# Substitutions in a minibinder against PTS Lac IIA

The target was PTS Lac IIA from Bombilactobacillus mellis.

Target sequence: MEETQLMQIIAQSGTAQSLCQEALNCFQQQQLETGLNKVHQAQTCLKAAQKVHGELLQEFAQENSTETNLLLIHAEDHLTAAETIYALMDNFKVIYQQLEGKK

Starting binder sequence: SSRKQELKEEFVRLYLIFGDMAGDLDPQVAVKVAQQFRAAFFMMKFNEIDSLRKAVEEVRETIEDLKGEPEYKELVEILRKFVEIAEREINQ

Structure prediction before any mutation:
Amino acid sequence: MEETQLMQIIAQSGTAQSLCQEALNCFQQQQLETGLNKVHQAQTCLKAAQKVHGELLQEFAQENSTETNLLLIHAEDHLTAAETIYALMDNFKVIYQQLEGKK
Amino acid sequence: SSRKQELKEEFVRLYLIFGDMAGDLDPQVAVKVAQQFRAAFFMMKFNEIDSLRKAVEEVRETIEDLKGEPEYKELVEILRKFVEIAEREINQ
């Protein structure tokens, strides 16, 4: 299991999470189109991380060892956290649009 | 053994098939199912059969929630295969 692939998952997940946080700031400032573009960029990063993660799981499935790799667990936690934030972005977009409409 | 390893490999291939279509799904549904796949894989890998049974029950509930919605027909078929593979692991 390649350490470089694990670090790629962590880096891509971190970039996606950062882009989602930037998108939230954009939605708060009523910069909808800019915020949506950042959400799309976050999705691209997540797709890349998910692909590498799937490749690592294929390798792990082929191994007879059940030894837990702490870095694999850590990388998957980063991916899950970024995915969870990403999944909420549409809800936040709608909330900030509704708040602006009530002014 | 090699049979148990083959089931794990088959399960990951199904996870990758899910991954190819996940981007077209409601993101909240996609994340939930991705987490169900990942948890079940590790339960299979570490032979945590009691936990795997509970995970399969949760996936059956997800199937019931989605099966009445035409847009999720393909995902439901994937989840039924999820359950089939996991039950073969349980029943070995």

All structures and binding outcomes described here are computed predictions, with no affinity measurements behind them.

## Q35R

Q35R, in the binder's second helix, was predicted to be advantageous. Glutamine had rested against T80 of the target, and arginine kept that contact without finding a new partner. Its greater length or its positive charge may have suited a target helix that carries the acidic E76 and E83, but the contacts themselves did not explain the gain. The mutant became the current lead.

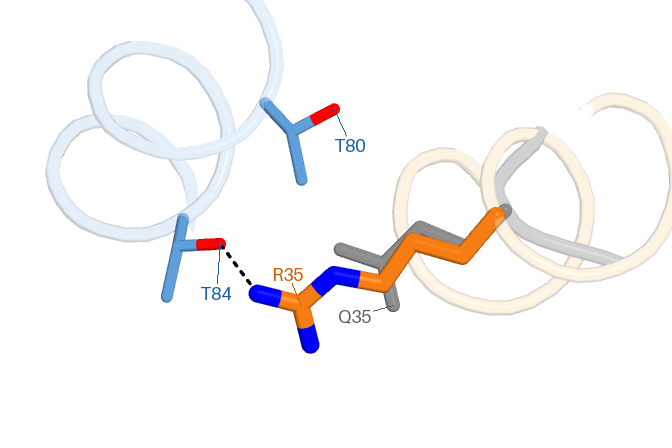
Q35R beside target T80 and T84, with the old side chain in gray, the new one in orange and the target's residues in blue. These views use one predicted model apiece and draw its polar contacts as dashes; only those that persist from model to model count as bonds in the text.

## G19Q

With G19Q in its first helix, the binder was more likely to bind, by the model. Glycine had made no lasting contact, whereas glutamine reached Q50 of the target. Elsewhere, binder F46 lost touch with target F60. Supplying a side chain probably filled unused space at the interface, and replacing a flexible glycine may also have steadied the helix. G19Q joined Q35R in the current lead.

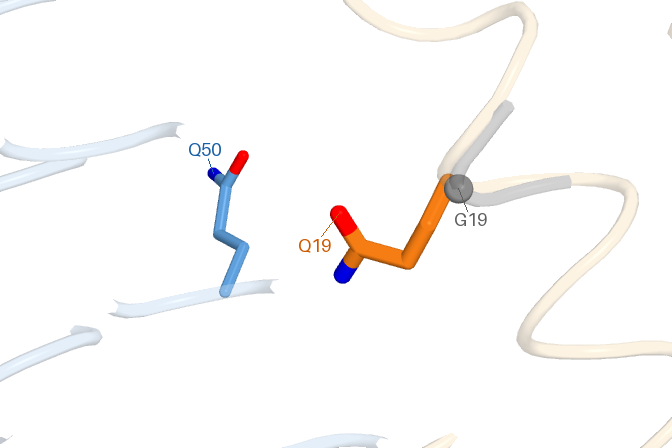
G19Q shown with target Q50.

## L16V

The first-helix substitution L16V was predicted to be tolerated, with no clear gain or loss. Valine lay against target G54 and Q58, just as leucine had. A glycine in a helix leaves a shallow patch that a neighboring side chain can cover, and the shorter valine apparently covered it well enough. The current lead kept L16.

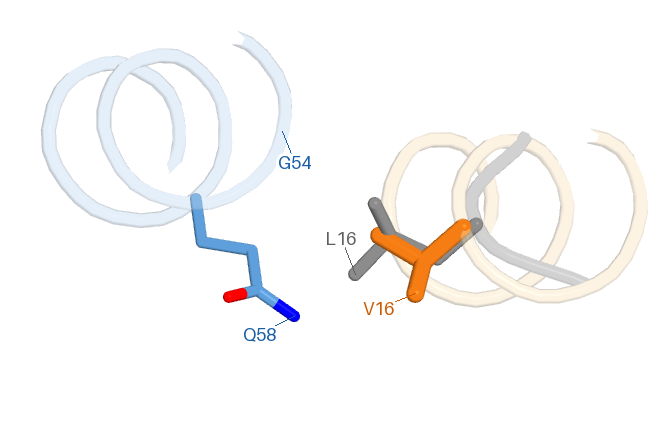
L16V near target G54 and Q58.

## Q28W + F42K

Together, Q28W + F42K left the predicted stability of the complex about the same. Both lay in the binder's second helix. Glutamine 28 had touched only target A87, while tryptophan spread over T84, A87 and L88 and formed a hydrogen bond with N91. At position 42, lysine gave up the phenylalanine's nonpolar contacts with target L57, F60, L72 and I73 and made a salt bridge to E76.

A gain at one site may have offset a loss at the other, or both changes may have mattered little. Neither was tested alone, and neither was retained.

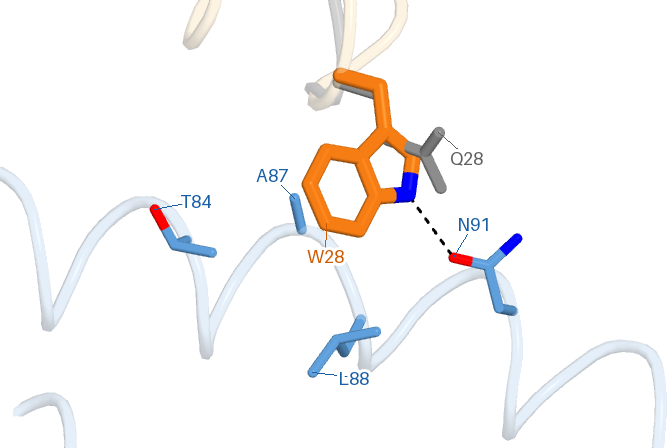
Q28W with target T84, A87, L88 and N91.

## R35K

By the model, R35K made the binder neither more nor less likely to bind. Lysine preserved the contact with target T80. Elsewhere, binder F46 picked up target F60 and E67, and binder Q19 lost Q50. The similar showing of lysine and arginine suggested that a long, positively charged side chain served here, with no special need for arginine's guanidinium group. R35 stayed in the current lead.

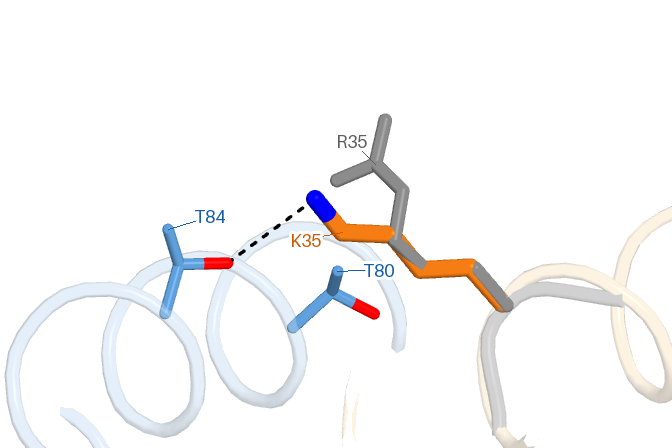
R35K alongside target T80 and T84.

## E9I + L16K

The first-helix pair E9I + L16K was predicted to stabilize the complex. Isoleucine met the same target residues as glutamate had, A61 and Q62, but offered a nonpolar surface better matched to alanine's methyl group. Lysine remained over target G54 and turned the leucine's simple contact with Q58 into a hydrogen bond. Binder Q19 also gained a hydrogen bond to the backbone of target Q50.

Both substitutions made the binder's charge more positive, which may have helped near target E55 and E63. Their contributions could not be separated, and both were carried into the current lead.

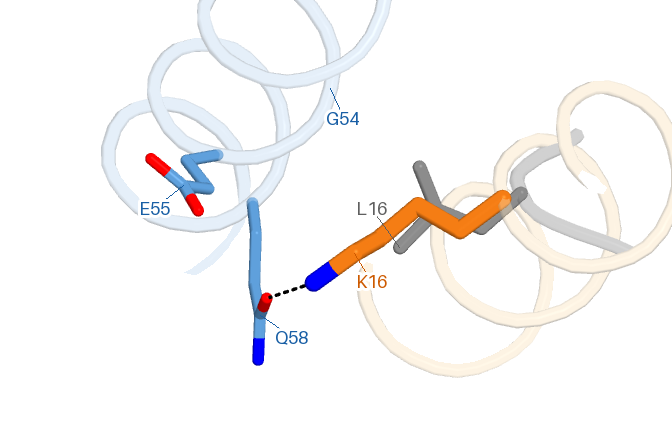
L16K with target G54, E55 and Q58.

## Q5M + F41S

Q5M + F41S was predicted to be damaging. In the first helix, methionine touched target Q62 and N64 but could not reproduce the glutamine's hydrogen bond to the Q62 backbone. In the second, phenylalanine had covered target L57, F60 and A61, whereas serine only grazed L57. Binder I9 also lost A61, although F46 regained F60.

Uncovering a hydrophobic patch was a plausible cause, but the lost hydrogen bond may have contributed as well. The pair was discarded.

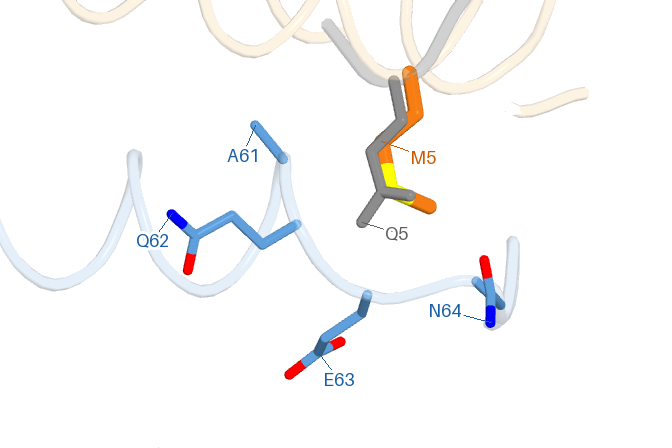
Q5M beside target A61, Q62, E63 and N64.

## K16F + F46G

The mutant carrying K16F + F46G was far less likely to bind, by the model. Phenylalanine 16 still lay against target G54 and Q58, but without lysine's charge or hydrogen bond. At the end of the second helix, glycine 46 kept only a trace of the contact that phenylalanine had made with T66, in a target loop.

Leucine and valine had served at position 16 without that hydrogen bond, so its loss alone seemed an unlikely explanation for so large a drop. The bulk of the new ring, the missing side chain at 46 or a loosened helix end could each have played a part. Neither substitution was kept.

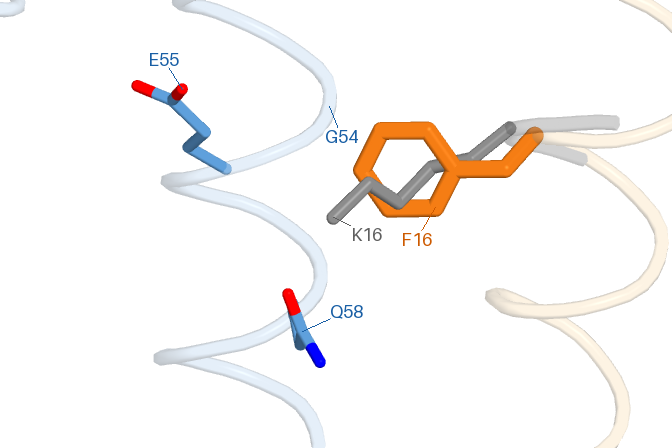
K16F near target G54, E55 and Q58.

## R13E

Reversing a charge in the first helix with R13E was predicted to be tolerated. Neither arginine nor glutamate made a persistent contact with the target, which probably explained the indifference. The result also suggested that the binder's net charge mattered little when altered away from the contact surface. The current lead was unchanged.

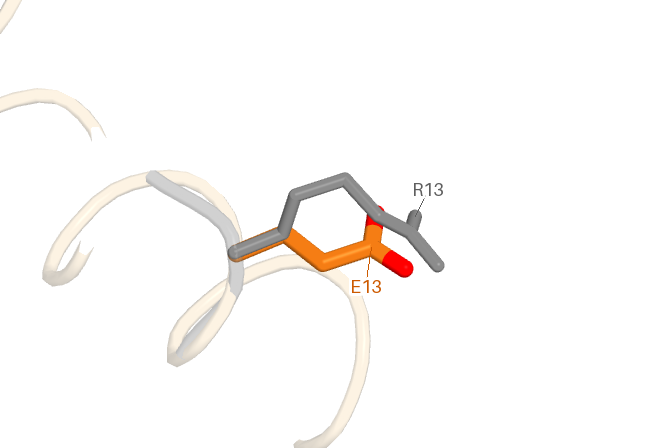
R13E, with no target residue close enough to be drawn.

## Y15R

Y15R was predicted to destabilize the complex severely. From the first helix, tyrosine had lain against target H53 and L57 and formed a hydrogen bond with H53. Arginine kept L57 but left H53 and made a salt bridge to E76. The surroundings changed too: binder Q19 formed a hydrogen bond with H53, and binder R38 bonded to E76 and the I73 backbone. Farther along, binder Q5 lost its hydrogen bond to Q62, and I9 lost A61 and Q62.

The new polar interactions evidently did not compensate. The aromatic ring may have helped to seat the whole first helix, a role that a flexible, charged chain filled poorly. Y15 was retained.

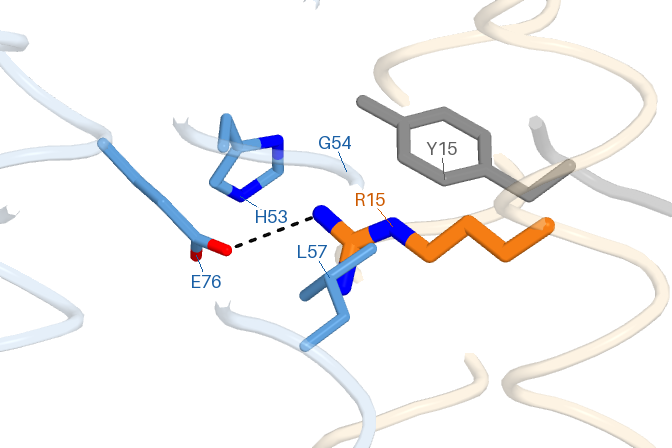
Y15R among target H53, G54, L57 and E76.

## V56I

The conservative substitution V56I had no appreciable effect on predicted binding. The position lay in the binder's third helix, and neither residue engaged the target in a sustained way. The fold apparently accommodated the extra carbon without benefit, and the current lead kept valine.

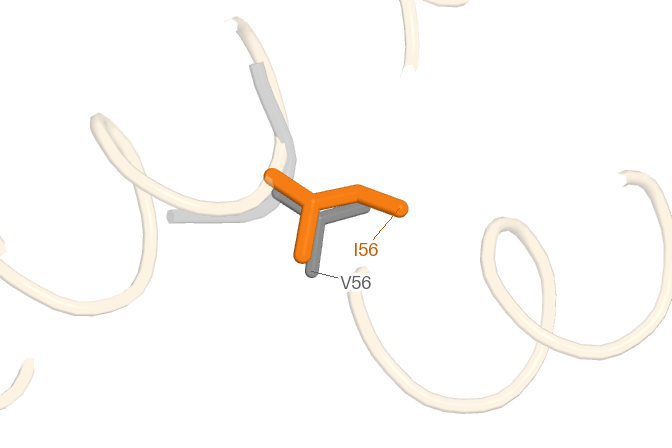
V56I, with no target residue near enough to appear.

## V31P

The model found V31P highly damaging. Valine, in the second helix, had rested against target E83, while proline made only glancing contact with E83 and A87. Other residues on the same helix lost partners: P27 parted from target Y86, Q28 from A87 and R38 from E76.

Proline lacks the amide hydrogen needed for helical hydrogen bonding. Near the start of a helix, as at P27, this costs little, but a turn farther in it probably distorted the backbone and displaced the neighbors. The mutant was set aside.

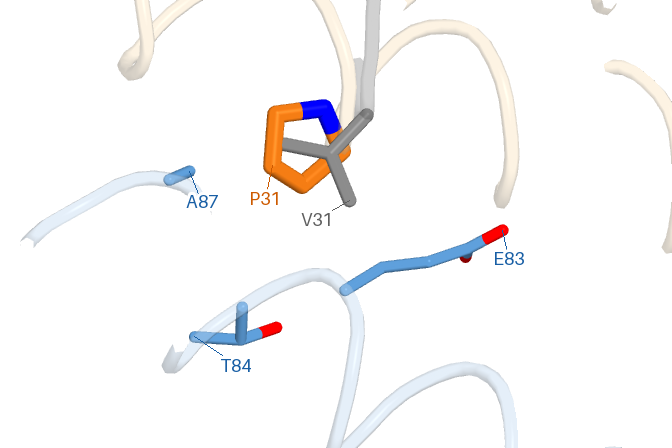
V31P facing target E83, T84 and A87.

## V12I + R38L

V12I + R38L was predicted to be strongly destabilizing. In the first helix, isoleucine kept valine's contacts with target L57 and Q58. In the second, arginine had lain along target H53, E76 and L79, with a hydrogen bond to T80 and a salt bridge to E83. Leucine touched H53, L57 and E76 but could form neither polar interaction. Binder Y15 also lost H53 and K16 lost G54, while F42 gained E76.

The loss of arginine, whose long chain and charged tip both had partners, was the likelier cause, though the pairing left this unproven. The current lead kept V12 and R38.

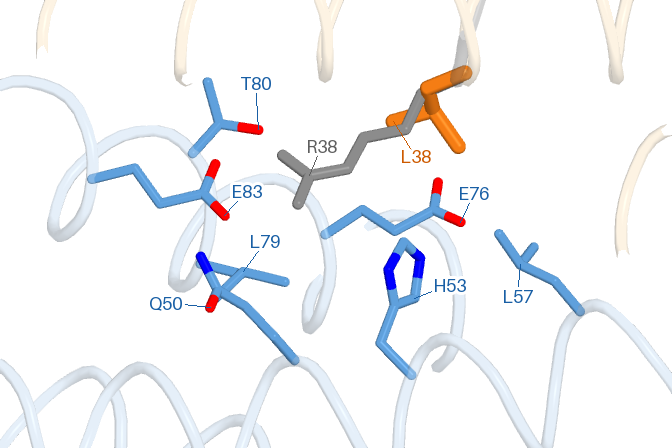
R38L surrounded by target Q50, H53, L57, E76, L79, T80 and E83.

## V12L + G23Y

Two first-helix substitutions, V12L + G23Y, proved neutral overall in the model. Leucine maintained the contacts with target L57 and Q58. Glycine 23 had scarcely reached target Q43 and K47, whereas tyrosine lay against both, extended to Q50 and Y86, and formed a hydrogen bond with Q50. Binder F46 regained F60, but I9 lost A61 and Y15 lost both its contact and its hydrogen bond with H53.

New surface at the edge may have been paid for by a poorer fit elsewhere. The result also suggested that the bond between Y15 and H53 was not indispensable in itself. Neither substitution was adopted.

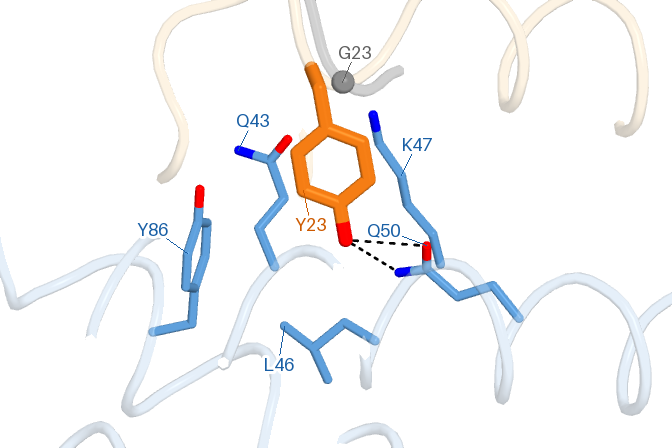
G23Y with target Q43, L46, K47, Q50 and Y86.

## F46Y

F46Y was predicted to be tolerated but brought no advantage. Phenylalanine had touched target T66. Tyrosine extended this contact to E67 and T68 and made hydrogen bonds to the backbones of E67 and N69. Such bonds to an exposed loop may do little more than replace bonds to water, which could explain why the outcome did not move. F46 remained in the current lead.

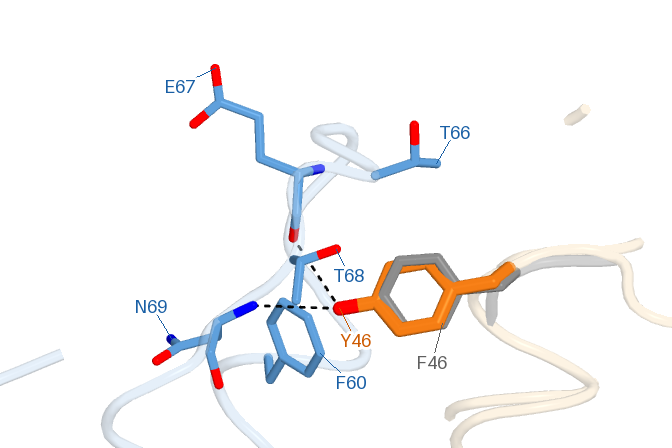
F46Y beside target F60, T66, E67, T68 and N69.

## Q5H

With Q5H, the binder was about as likely to bind as the current lead, by the model. Histidine kept the contact with target Q62, added one with N64, and exchanged the hydrogen bond to the Q62 backbone for a bond to N64. One polar attachment at this end of the first helix seemed as good as another. Glutamine was kept.

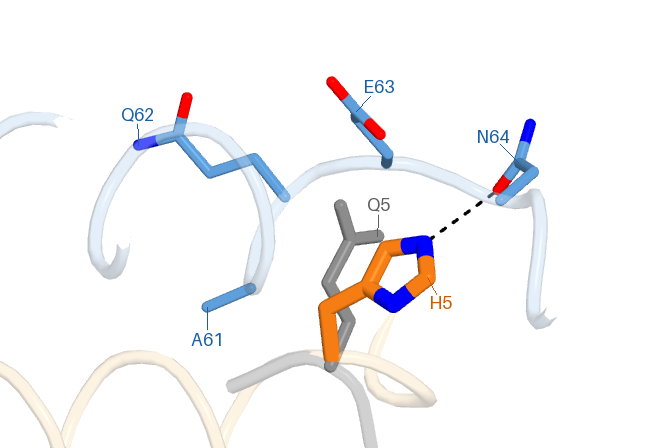
Q5H near target A61, Q62, E63 and N64.

## S51A

The third-helix substitution S51A neither stabilized nor destabilized the predicted complex. Serine and alanine both lacked a regular partner on the target. A salt bridge appeared between binder K16 and target E55, well away from the substitution, but brought no evident benefit. The mutant was not carried forward.

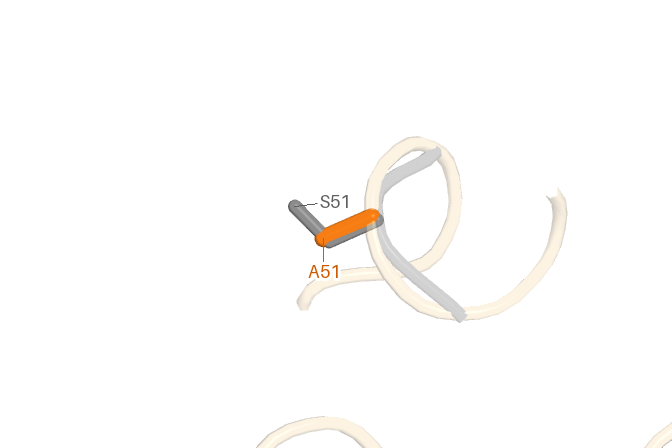
S51A, with no target residue within drawing range.

## Q19M

Q19M was predicted to be tolerated, on a par with the current lead. Methionine stayed against target Q50 but gave up glutamine's hydrogen bond to its backbone, and binder R38 lost contact with L79. Glutamine had improved on glycine before that hydrogen bond appeared, so filling the space or supporting the helix probably mattered more than polarity. Q19 was retained.

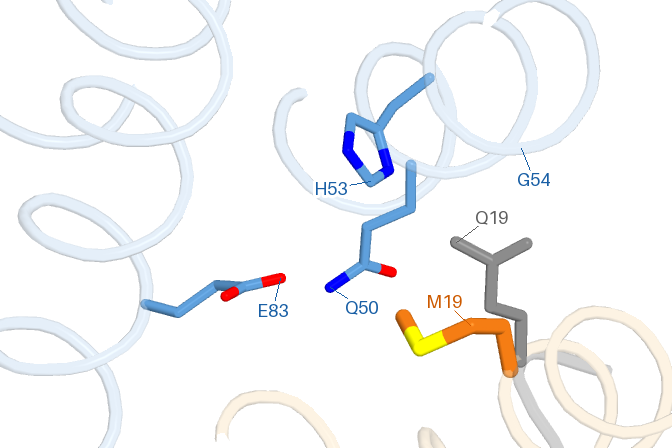
Q19M with target Q50, H53, G54 and E83.

## The final design and the target's preferences

The best design carried E9I + L16K + G19Q + Q35R. It was far more likely to bind than the starting design, by the model, and its interface was predicted with confidence.

Final binder sequence: SSRKQELKIEFVRLYKIFQDMAGDLDPQVAVKVARQFRAAFFMMKFNEIDSLRKAVEEVRETIEDLKGEPEYKELVEILRKFVEIAEREINQ

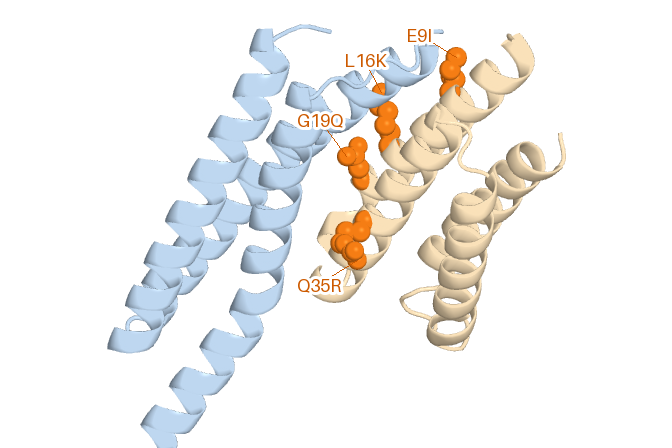
The whole final complex, with the target in pale blue, the binder in pale orange and the side chains that differ from the start as orange spheres.

The predictions favored a binder whose first two helices covered the target's nonpolar patch at L57, F60 and A61 while meeting the polar residues around it. Binder I9, V12, Y15, F41 and F42 supplied that cover, with an aromatic ring at 15 much preferred to arginine. R38 reached target T80 and E83, and a long basic residue at 35 lay beside T80. Position 19 favored a side chain that reached Q50, either glutamine or methionine. Lysine at 16, over G54 and Q58, was favorable in combination with I9.

At one end of the interface, the favored design held the target's Q62 to T66 stretch with a polar residue at 5, an aromatic residue at 46 and K45, which bonded to the target backbone but was never varied. At the other end, P27, Q28 and V31 met target E83, Y86 and A87.

The predictions argued most directly against proline at 31 and arginine at 15. They also cautioned against shrinking F41 or F46 and against replacing R38 with leucine, although each of these was seen only alongside a second substitution. Extra contacts at the rim and changes away from the interface offered no predicted gain in the mutants tested.